# Editing a nanobody against a Saprospiraceae protein

The target was the T9SS type A sorting domain-containing protein from a Saprospiraceae bacterium.

Target sequence: MRIKFVFLFLISCSFGVLKSQTILNYFNAQVLNGQVILNWEIQTGNTCDGIEIQHSTDSISYYKIGEIKGVCGSKTENISYEFKHLFPQKNRKNYYRLQLGGFAFSELETVEVLDFKNGYLLRPNPAQDKLQLKFDRDLGSFQIRIIDLQGHAVVNTQGMGSGIYLDASDWSPGVYVFMIQTEDILPIKGRLIKL

Starting nanobody (numbered sequentially, not by an antibody scheme): QVQLVESGGGSVQAGGSLRLSCAASGYTSSTYNMAWFRQAPGKGDERVAVIYSSSGYTNYADSVKGRFTISQDNAKNTVYLQMNSLKPEDTALYYCASFSYGPYLGPDINWGQGTQVTVSS

In silico complex, binder last:
């Protein structure tokens, strides 16, 4: 008898709550000027009791970073929403979800907010066997040259897009300098350390 | 109109500690979140720490994680920055910001004028 009450209570809770995604036309995240812009739209014919915006840096523990109070959605039209997360965590993934009042959580939206000091991000630095050099925008075609302090080139090639992966497994340990050259902008320069 | 007044800045030797305060006034009824920023000589602004008042959620810049702690006293509308194990590179003008999220894009942001922190080696 006591076990049946616990079973019924658990089953009832499981079946009574739909995910927020069931009434969303979309939910997405994008990075703009070091901030995260969240956009979503509640499909016509649906209403909810407020919206909670949650954030995580580990995809496990989520915390409220904002809310939209009052009745959400509309019985007669789609309603679009936007939320700006001004101070996301830099140089790691940021995970977002919504909770529409009366619904369970939405699916996750994930973005990485990079801190591009001097126009690039190099990781890892110091490097061991592999490293990635990323840029704050799509550079199109670019030339990359990497030299040791004696002037010996270990890389002299072309790349495309917003970054390049490099295999440094056969480079001697030490300090290297790199230069990224594109057609019509000042070169991007920096240093890296091979272990 | 929200006004923010920082205090607790000063000079300290490396390895020392300081506690900054940011007292806020003029809130109407909205929940406000608080952040600390710093501007070192010849450098841009850096977000040091943020606290979301309703959840108590906090985030820190990597450069201060494990050394600095943001906290709040909602009864006094005051946020604190406890700064331990200070380094010369922590020398900066420290200032706070308050912000809230409305039903629309972009929060209302208010800035303090700042308090100087100087860490000598």
């Amino acid at each position: 008898m006591r076990i049946k009450f616990v079973f019924l209570f658990l089953i009832s809770c499981s079946f009574g709550v739909l995910k927020s995604q069931t009434i969303l036309n979309y939910f997405n995240a994008q990075v703009l000027n070091g901030q995260v812009i969240l956009n979503w739209e509640i499909q016509t014919g649906n209403t909810c009791d407020g919206i909670e915006i949650q954030h995580s840096t580990d995809s496990i523990s989520y915390y409220k970073i904002g809310e939209i109070k009052g009745v959400c959605g509309s019985k007669t039209e789609n309603i679009s929403y936007e939320f700006k997360h001004l101070f996301p965590q830099k140089n790691r993934k940021n995970y977002y979800r919504l909770q529409l009042g009366g619904f369970a959580f939405s699916e996750l939206e994930t973005v990485e907010v990079l801190d591009f000091k001097n126009g690039y991000l190099l990781r890892p630095n110091p490097a061991q066997d592999k490293l990635q050099l990323k840029f704050d925008r799509d550079l199109g075609s670019f030339q990359i040259r990497i030299i040791d302090l004696q002037g010996h080139a270990v890389v002299n090639t072309q790349g495309m897009g917003s970054g390049i992966y490099l295999d440094a497994s056969d480079w001697s340990p030490g300090v290297y300098v790199f230069m990224i050259q594109t057609e019509d902008i000042l070169p991007i320069k920096g240093r890296l350390i091979k272990l | 109109q929200v006004q923010l007044v920082e205090s607790g800045g000063g000079s300290v030797q490396a390895g020392g500690s300081l506690r900054l305060s940011c007292a806020a006034s003029g809130y109407t009824s909205s929940t406000y979140n608080m952040a600390w920023f710093r501007q070192a000589p010849g450098k841009g602004d850096e977000r040091v720490a943020v606290i979301y008042s309703s959840s108590g959620y906090t985030n820190y810049a990597d450069s201060v994680k494990g050394r600095f702690t943001i906290s709040q006293d909602n009864a006094k509308n005051t946020v604190y920055l406890q700064m331990n194990s200070l380094k010369p590179e922590d020398t900066a003008l420290y200032y706070c910001a308050s912000f809230s999220y409305g039903p629309y894009l972009g929060p209302d942001i208010n800035w303090g004028q700042g308090t100087q922190v100087t860490v000598s080696s």

Every structure and binding outcome here was predicted by computation, not measured.

## 1. Tyr52→Asn/Tyr101→Asn

This mutant was predicted to bind more weakly than the starting nanobody, the first incumbent. Small amides replaced aromatic rings in CDR2 and CDR3, but neither design could be placed reliably on the target, so contacts offered no explanation.

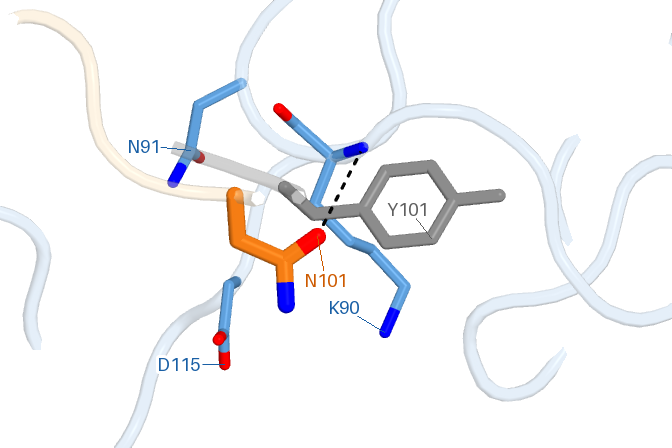
Tyr101→Asn near target Lys90, Asn91 and Asp115 (blue), with the old binder overlaid on the new pose, the old side chain gray and the new orange. These views use one predicted model apiece and draw its polar contacts as dashes; the text follows the consensus of the predictions, so the two can differ.

## 2. Tyr52→Trp/Tyr57→Trp

Enlarging these CDR2 rings had a negative predicted effect. The binding mode remained uncertain, as did the cause.

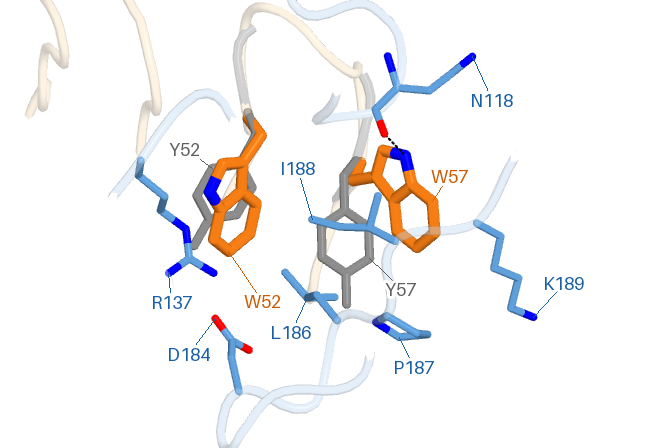
Tyr52→Trp/Tyr57→Trp near target Arg137, Leu186 and Ile188, with the old binder overlaid on the new pose.

## 3. Tyr57→Trp/Phe99→Ile

These edits were predicted to destabilize the complex. CDR2 gained bulk and CDR3 lost a ring, again without a trustworthy pose to interpret.

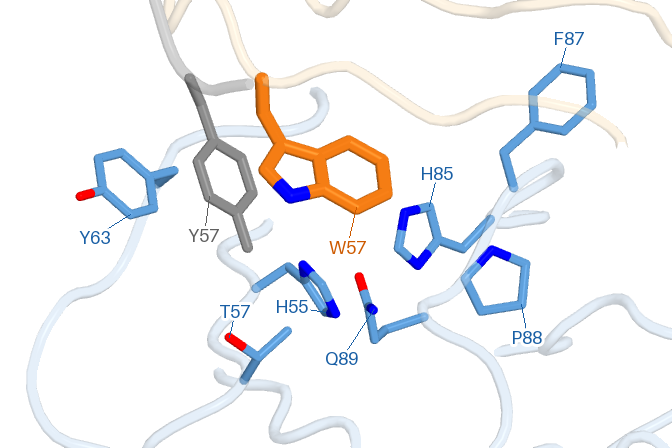
Tyr57→Trp near target His55, Tyr63 and His85.

## 4. Tyr57→Trp/Leu105→Arg

Pairing the same tryptophan with a positive charge in CDR3 also weakened predicted binding. No dependable pose emerged, and the starting nanobody stayed the incumbent.

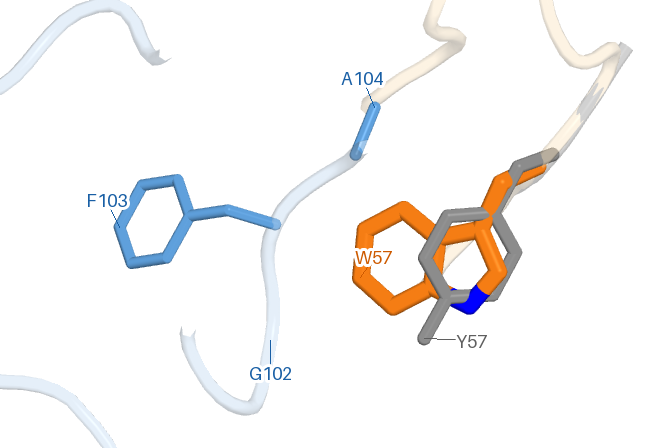
Tyr57→Trp near target Gly102, Phe103 and Ala104, with the old binder overlaid on the new pose.

## 5. Met34→Val/Leu105→Pro

This mutant was predicted to bind more tightly and became the incumbent. A credible pose appeared, although neither Val34 in CDR1 nor Pro105 in CDR3 touched the target consistently. Either edit may have acted indirectly, through loop shape.

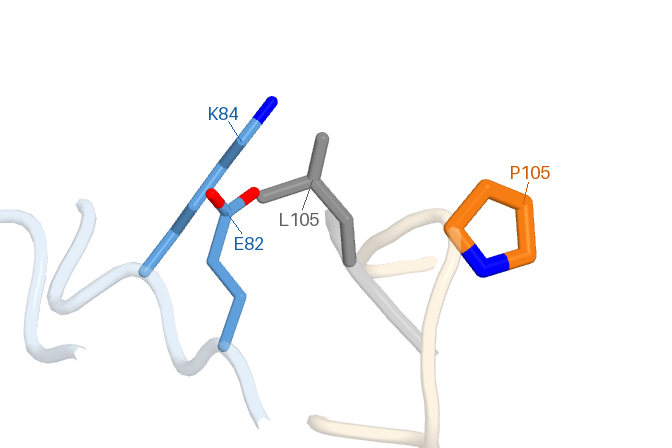
Leu105→Pro near target Glu82 and Lys84.

## 6. Phe99→Ile/Tyr104→Ala

The predicted effect of these CDR3 edits was negative. In the incumbent, Phe99 lay against target Leu86 and Phe87, and Tyr104 against target Glu82. Without both rings the pose became uncertain, perhaps because too much packing surface was lost.

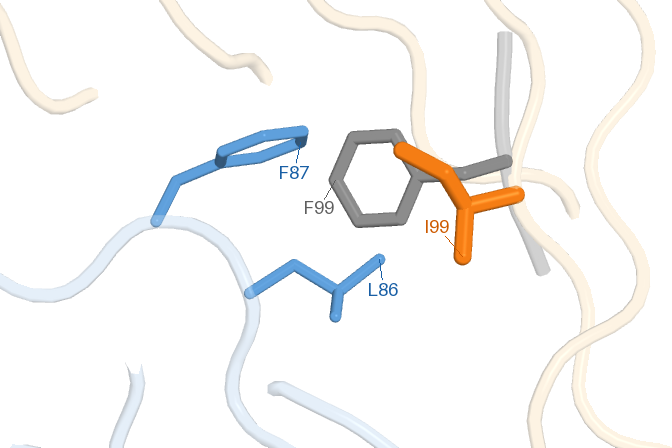
Phe99→Ile beside target Leu86 and Phe87.

## 7. Ser54→Tyr/Tyr104→Asn

This pair was predicted to destabilize the complex. In CDR2, Tyr54 rested against target Lys64, which serine had only grazed, while Asn104 kept little of the tyrosine's contact with target Glu82. The loss may have outweighed the gain.

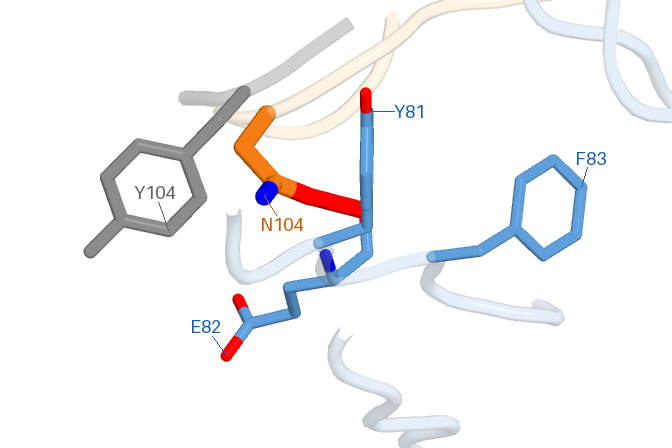
Tyr104→Asn near target Tyr81, Glu82 and Phe83.

## 8. Phe99→Trp/Pro105→Leu

The mutant was predicted to bind far more tightly, and both edits were carried forward. Trp99 met target Leu86 and Phe87 as phenylalanine had, and its larger ring plausibly covered this hydrophobic patch better. The restored Leu105, like proline, made no lasting contact, but could have contributed by freeing the backbone.

Elsewhere, binder Arg47 gained a hydrogen bond to the backbone of target Phe87, while binder Ala35 and Tyr104 lost their packing against target Phe87 and Glu82, respectively.

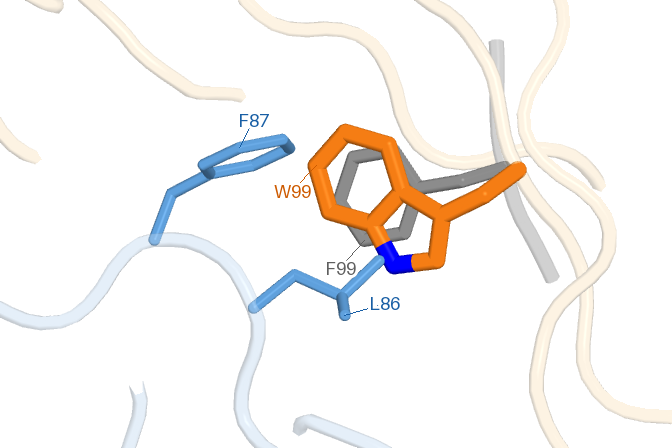
Phe99→Trp beside target Leu86 and Phe87.

## 9. Tyr52→Asn/Trp99→Ser

The predicted effect was strongly negative. Binder Tyr52 had leaned on target Ile65 and hydrogen-bonded to target His85, while Trp99 covered the hydrophobic patch. Small polar side chains probably could not replace that packing, and no reliable pose remained.

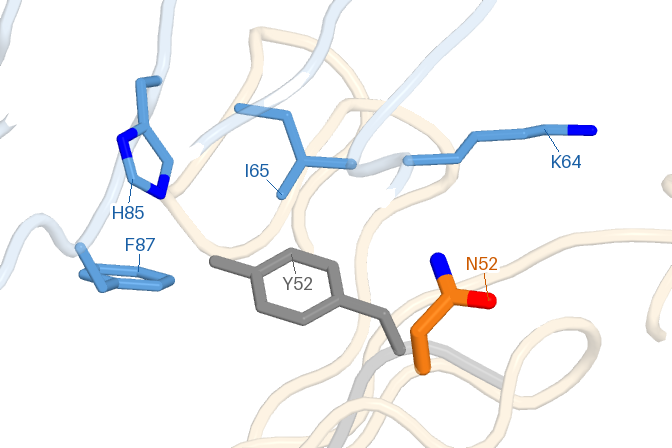
Tyr52→Asn near target Ile65 and His85, with the mutant overlaid on the incumbent's pose.

## 10. Tyr104→Gly/Gly106→Glu

These CDR3 edits were predicted to stabilize the complex, giving a new incumbent. Position 104 had no persistent contact before or after. Glu106 only brushed target Lys84, which glycine had not engaged, but neighboring binder Leu105 gained packing against target Phe83. A flexible Gly104 may have let the loop settle, or the opposite charges may have attracted; the two edits were not tested apart.

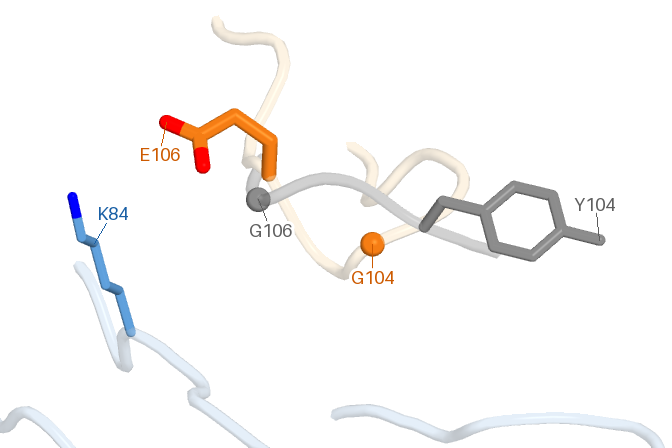
Tyr104→Gly/Gly106→Glu near target Lys84.

## 11. Tyr52→Glu/Tyr57→Phe

Much weaker binding was predicted for this mutant. Glu52 kept the hydrogen bond to target His85 but lost the packing against Ile65. Binder Tyr57 had contacted target His55, Tyr63 and Ile65; Phe57, lacking a hydroxyl, lost a hydrogen bond to His55 and exchanged Ile65 for target Thr57.

Binder Arg47 and Tyr60 also lost hydrogen bonds to target Gln89, as did binder Ser55 to target Lys64. New contacts from binder Ala35 and Arg47 apparently did not compensate.

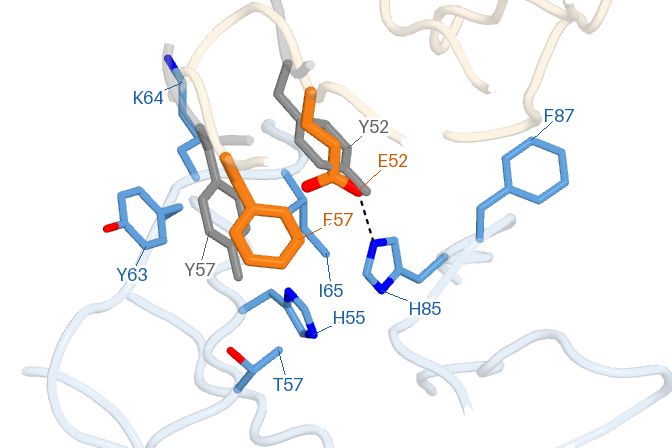
Tyr52→Glu/Tyr57→Phe among target His55, Tyr63, Ile65 and His85.

## 12. Tyr52→Val/Glu106→Phe

These edits were predicted to destabilize the complex severely, leaving no dependable pose. Valine could not reproduce the tyrosine's hydrogen bond to target His85, and phenylalanine removed a negative charge near target Lys84. Either change could have mattered.

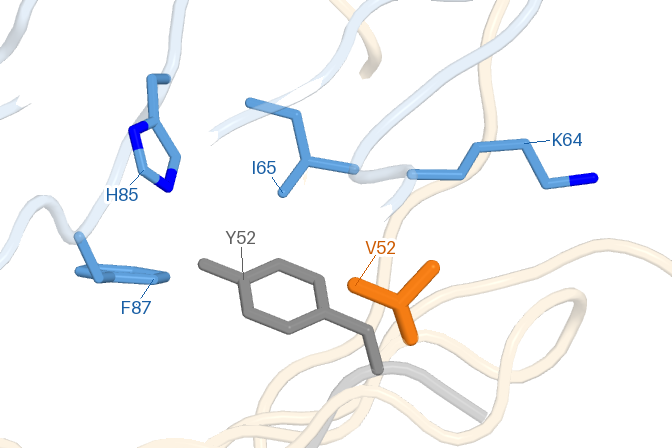
Tyr52→Val near target Ile65 and His85.

## 13. Val34→Met/Ser55→Asn

The predicted effect was neutral, and the incumbent stayed. Binder position 34 still made no steady contact. In CDR2, Asn55 lost serine's packing against target Lys64 but kept the hydrogen bond to its backbone, suggesting some tolerance for small, uncharged polar residues.

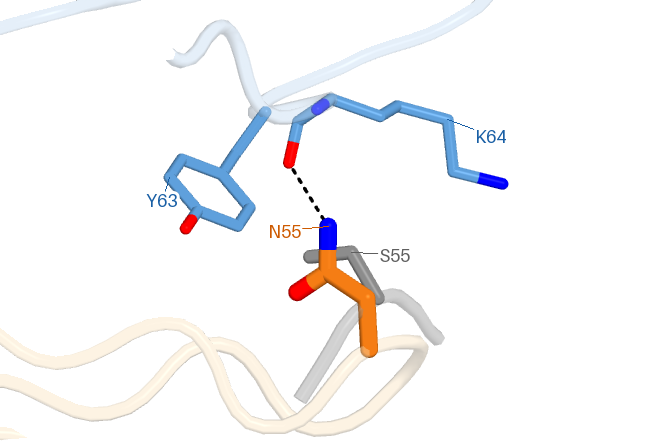
Ser55→Asn beside target Tyr63 and Lys64.

## 14. Tyr57→Phe/Leu105→Ile

This mutant was predicted to bind far more weakly and could not be placed confidently. Phe57 lacked the hydroxyl for bonding to target His55, and isoleucine's earlier branching may have fitted poorly where Leu105 had nestled against target Ile68 and Phe83. Even chemically conservative edits could be costly together.

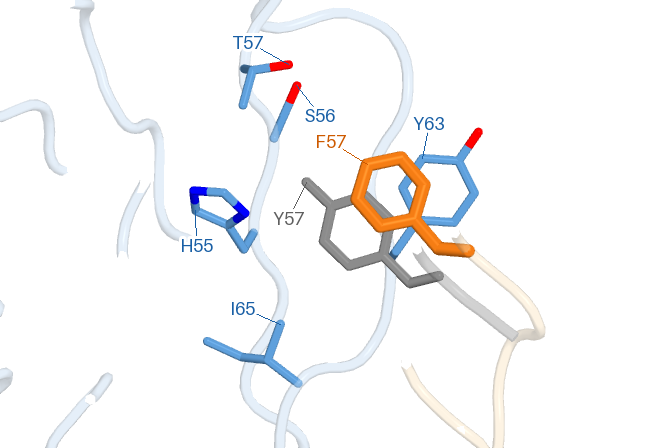
Tyr57→Phe near target His55, Tyr63 and Ile65.

## 15. Ser55→Asp/Glu106→Asn

Here the predicted effect was negative. Asp55 preserved both the packing and the backbone hydrogen bond with target Lys64, whereas Asn106 lost glutamate's light touch on target Lys84. Lost charge attraction was a possible cause, though so small a contact change explained little.

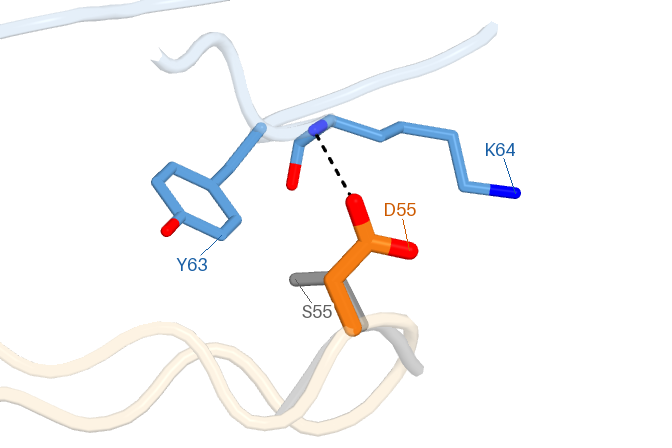
Ser55→Asp beside target Tyr63 and Lys64.

## 16. Tyr52→Ser/Ser54→Ala

Shrinking these CDR2 residues was predicted to destabilize the complex greatly, and the pose became unreliable. Ser54 had scarcely reached target Lys64, so the likelier cause was losing the tyrosine that spanned target Ile65 and His85.

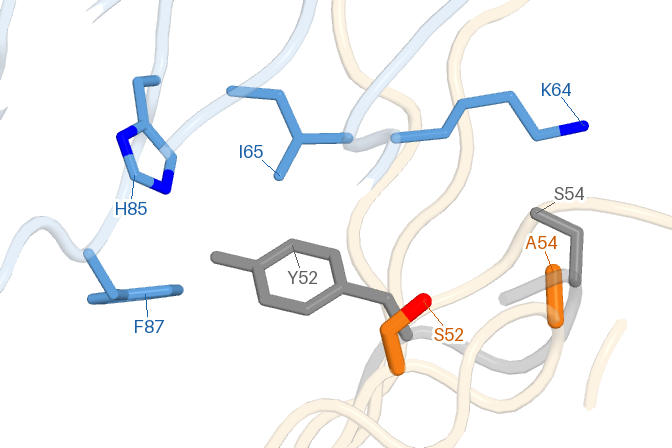
Tyr52→Ser/Ser54→Ala near target Lys64, Ile65 and His85.

## 17. Ser55→Asp/Leu105→Tyr

The mutant was predicted to bind much more weakly. Asp55 again held its contacts with target Lys64, while Tyr105 kept target Ile68 but lost Phe83. Binder Glu106 gained a salt bridge with target Lys84, and binder Ser54 gained packing against target Lys64, without rescuing the result. Since Asp55 also appeared in the milder mutant 15, a poor fit of the bulky tyrosine seemed likely.

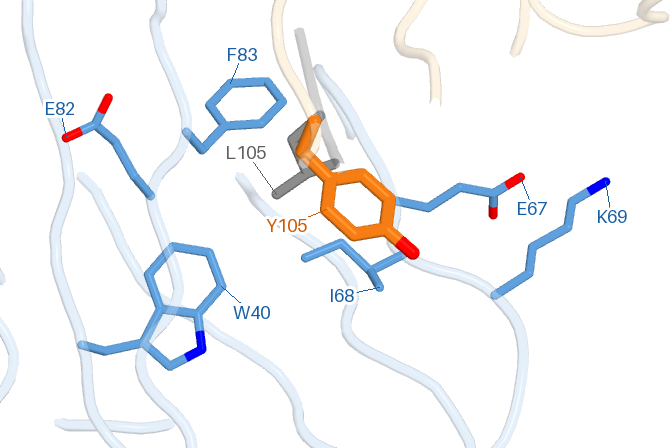
Leu105→Tyr near target Trp40, Ile68 and Phe83.

## The resulting design and its interface

Mutant 10 was the best overall, with a confidently modeled interface and far tighter predicted binding than the start. It carried Met34→Val/Phe99→Trp/Tyr104→Gly/Gly106→Glu.

Final sequence: QVQLVESGGGSVQAGGSLRLSCAASGYTSSTYNVAWFRQAPGKGDERVAVIYSSSGYTNYADSVKGRFTISQDNAKNTVYLQMNSLKPEDTALYYCASWSYGPGLEPDINWGQGTQVTVSS

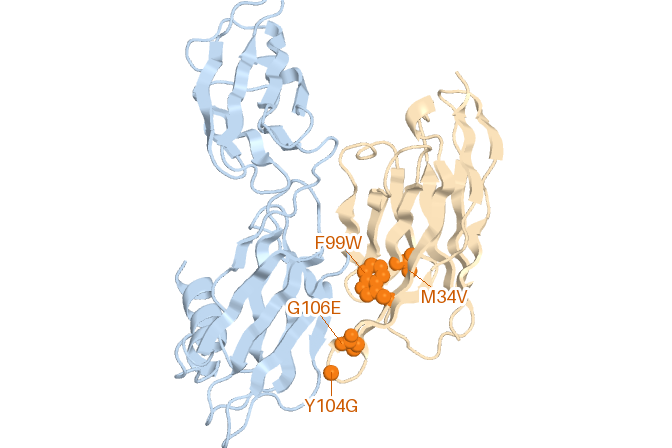
The final complex, with the target pale blue, the binder pale orange and side chains that differ from the start as orange spheres.

The predictions favored hydrophobic cover over target Leu86 and Phe87. A large aromatic, binder Trp99, contacted both, supported by Pro107, Ile109 and framework Phe37 and Trp111. Binder Leu105 suited target Ile68 and Phe83, while binder Tyr101 met Phe83 and hydrogen-bonded to the backbone of target Lys84. Glycine at 104 and glutamate at 106 were favored as a pair.

In CDR2, the predictions favored tyrosines at 52 and 57, each combining ring packing with a hydrogen bond to a target histidine, and a small polar residue at 55 for the backbone of target Lys64. The binder's framework added polar contacts that no edit tested directly: Arg47 and the Tyr60 backbone bonded to target Gln89, and Asp62 formed a salt bridge with target Arg92.

The changes to avoid, as inferred from paired edits, were replacing either CDR2 tyrosine, removing the ring at 99, and putting isoleucine or tyrosine at 105.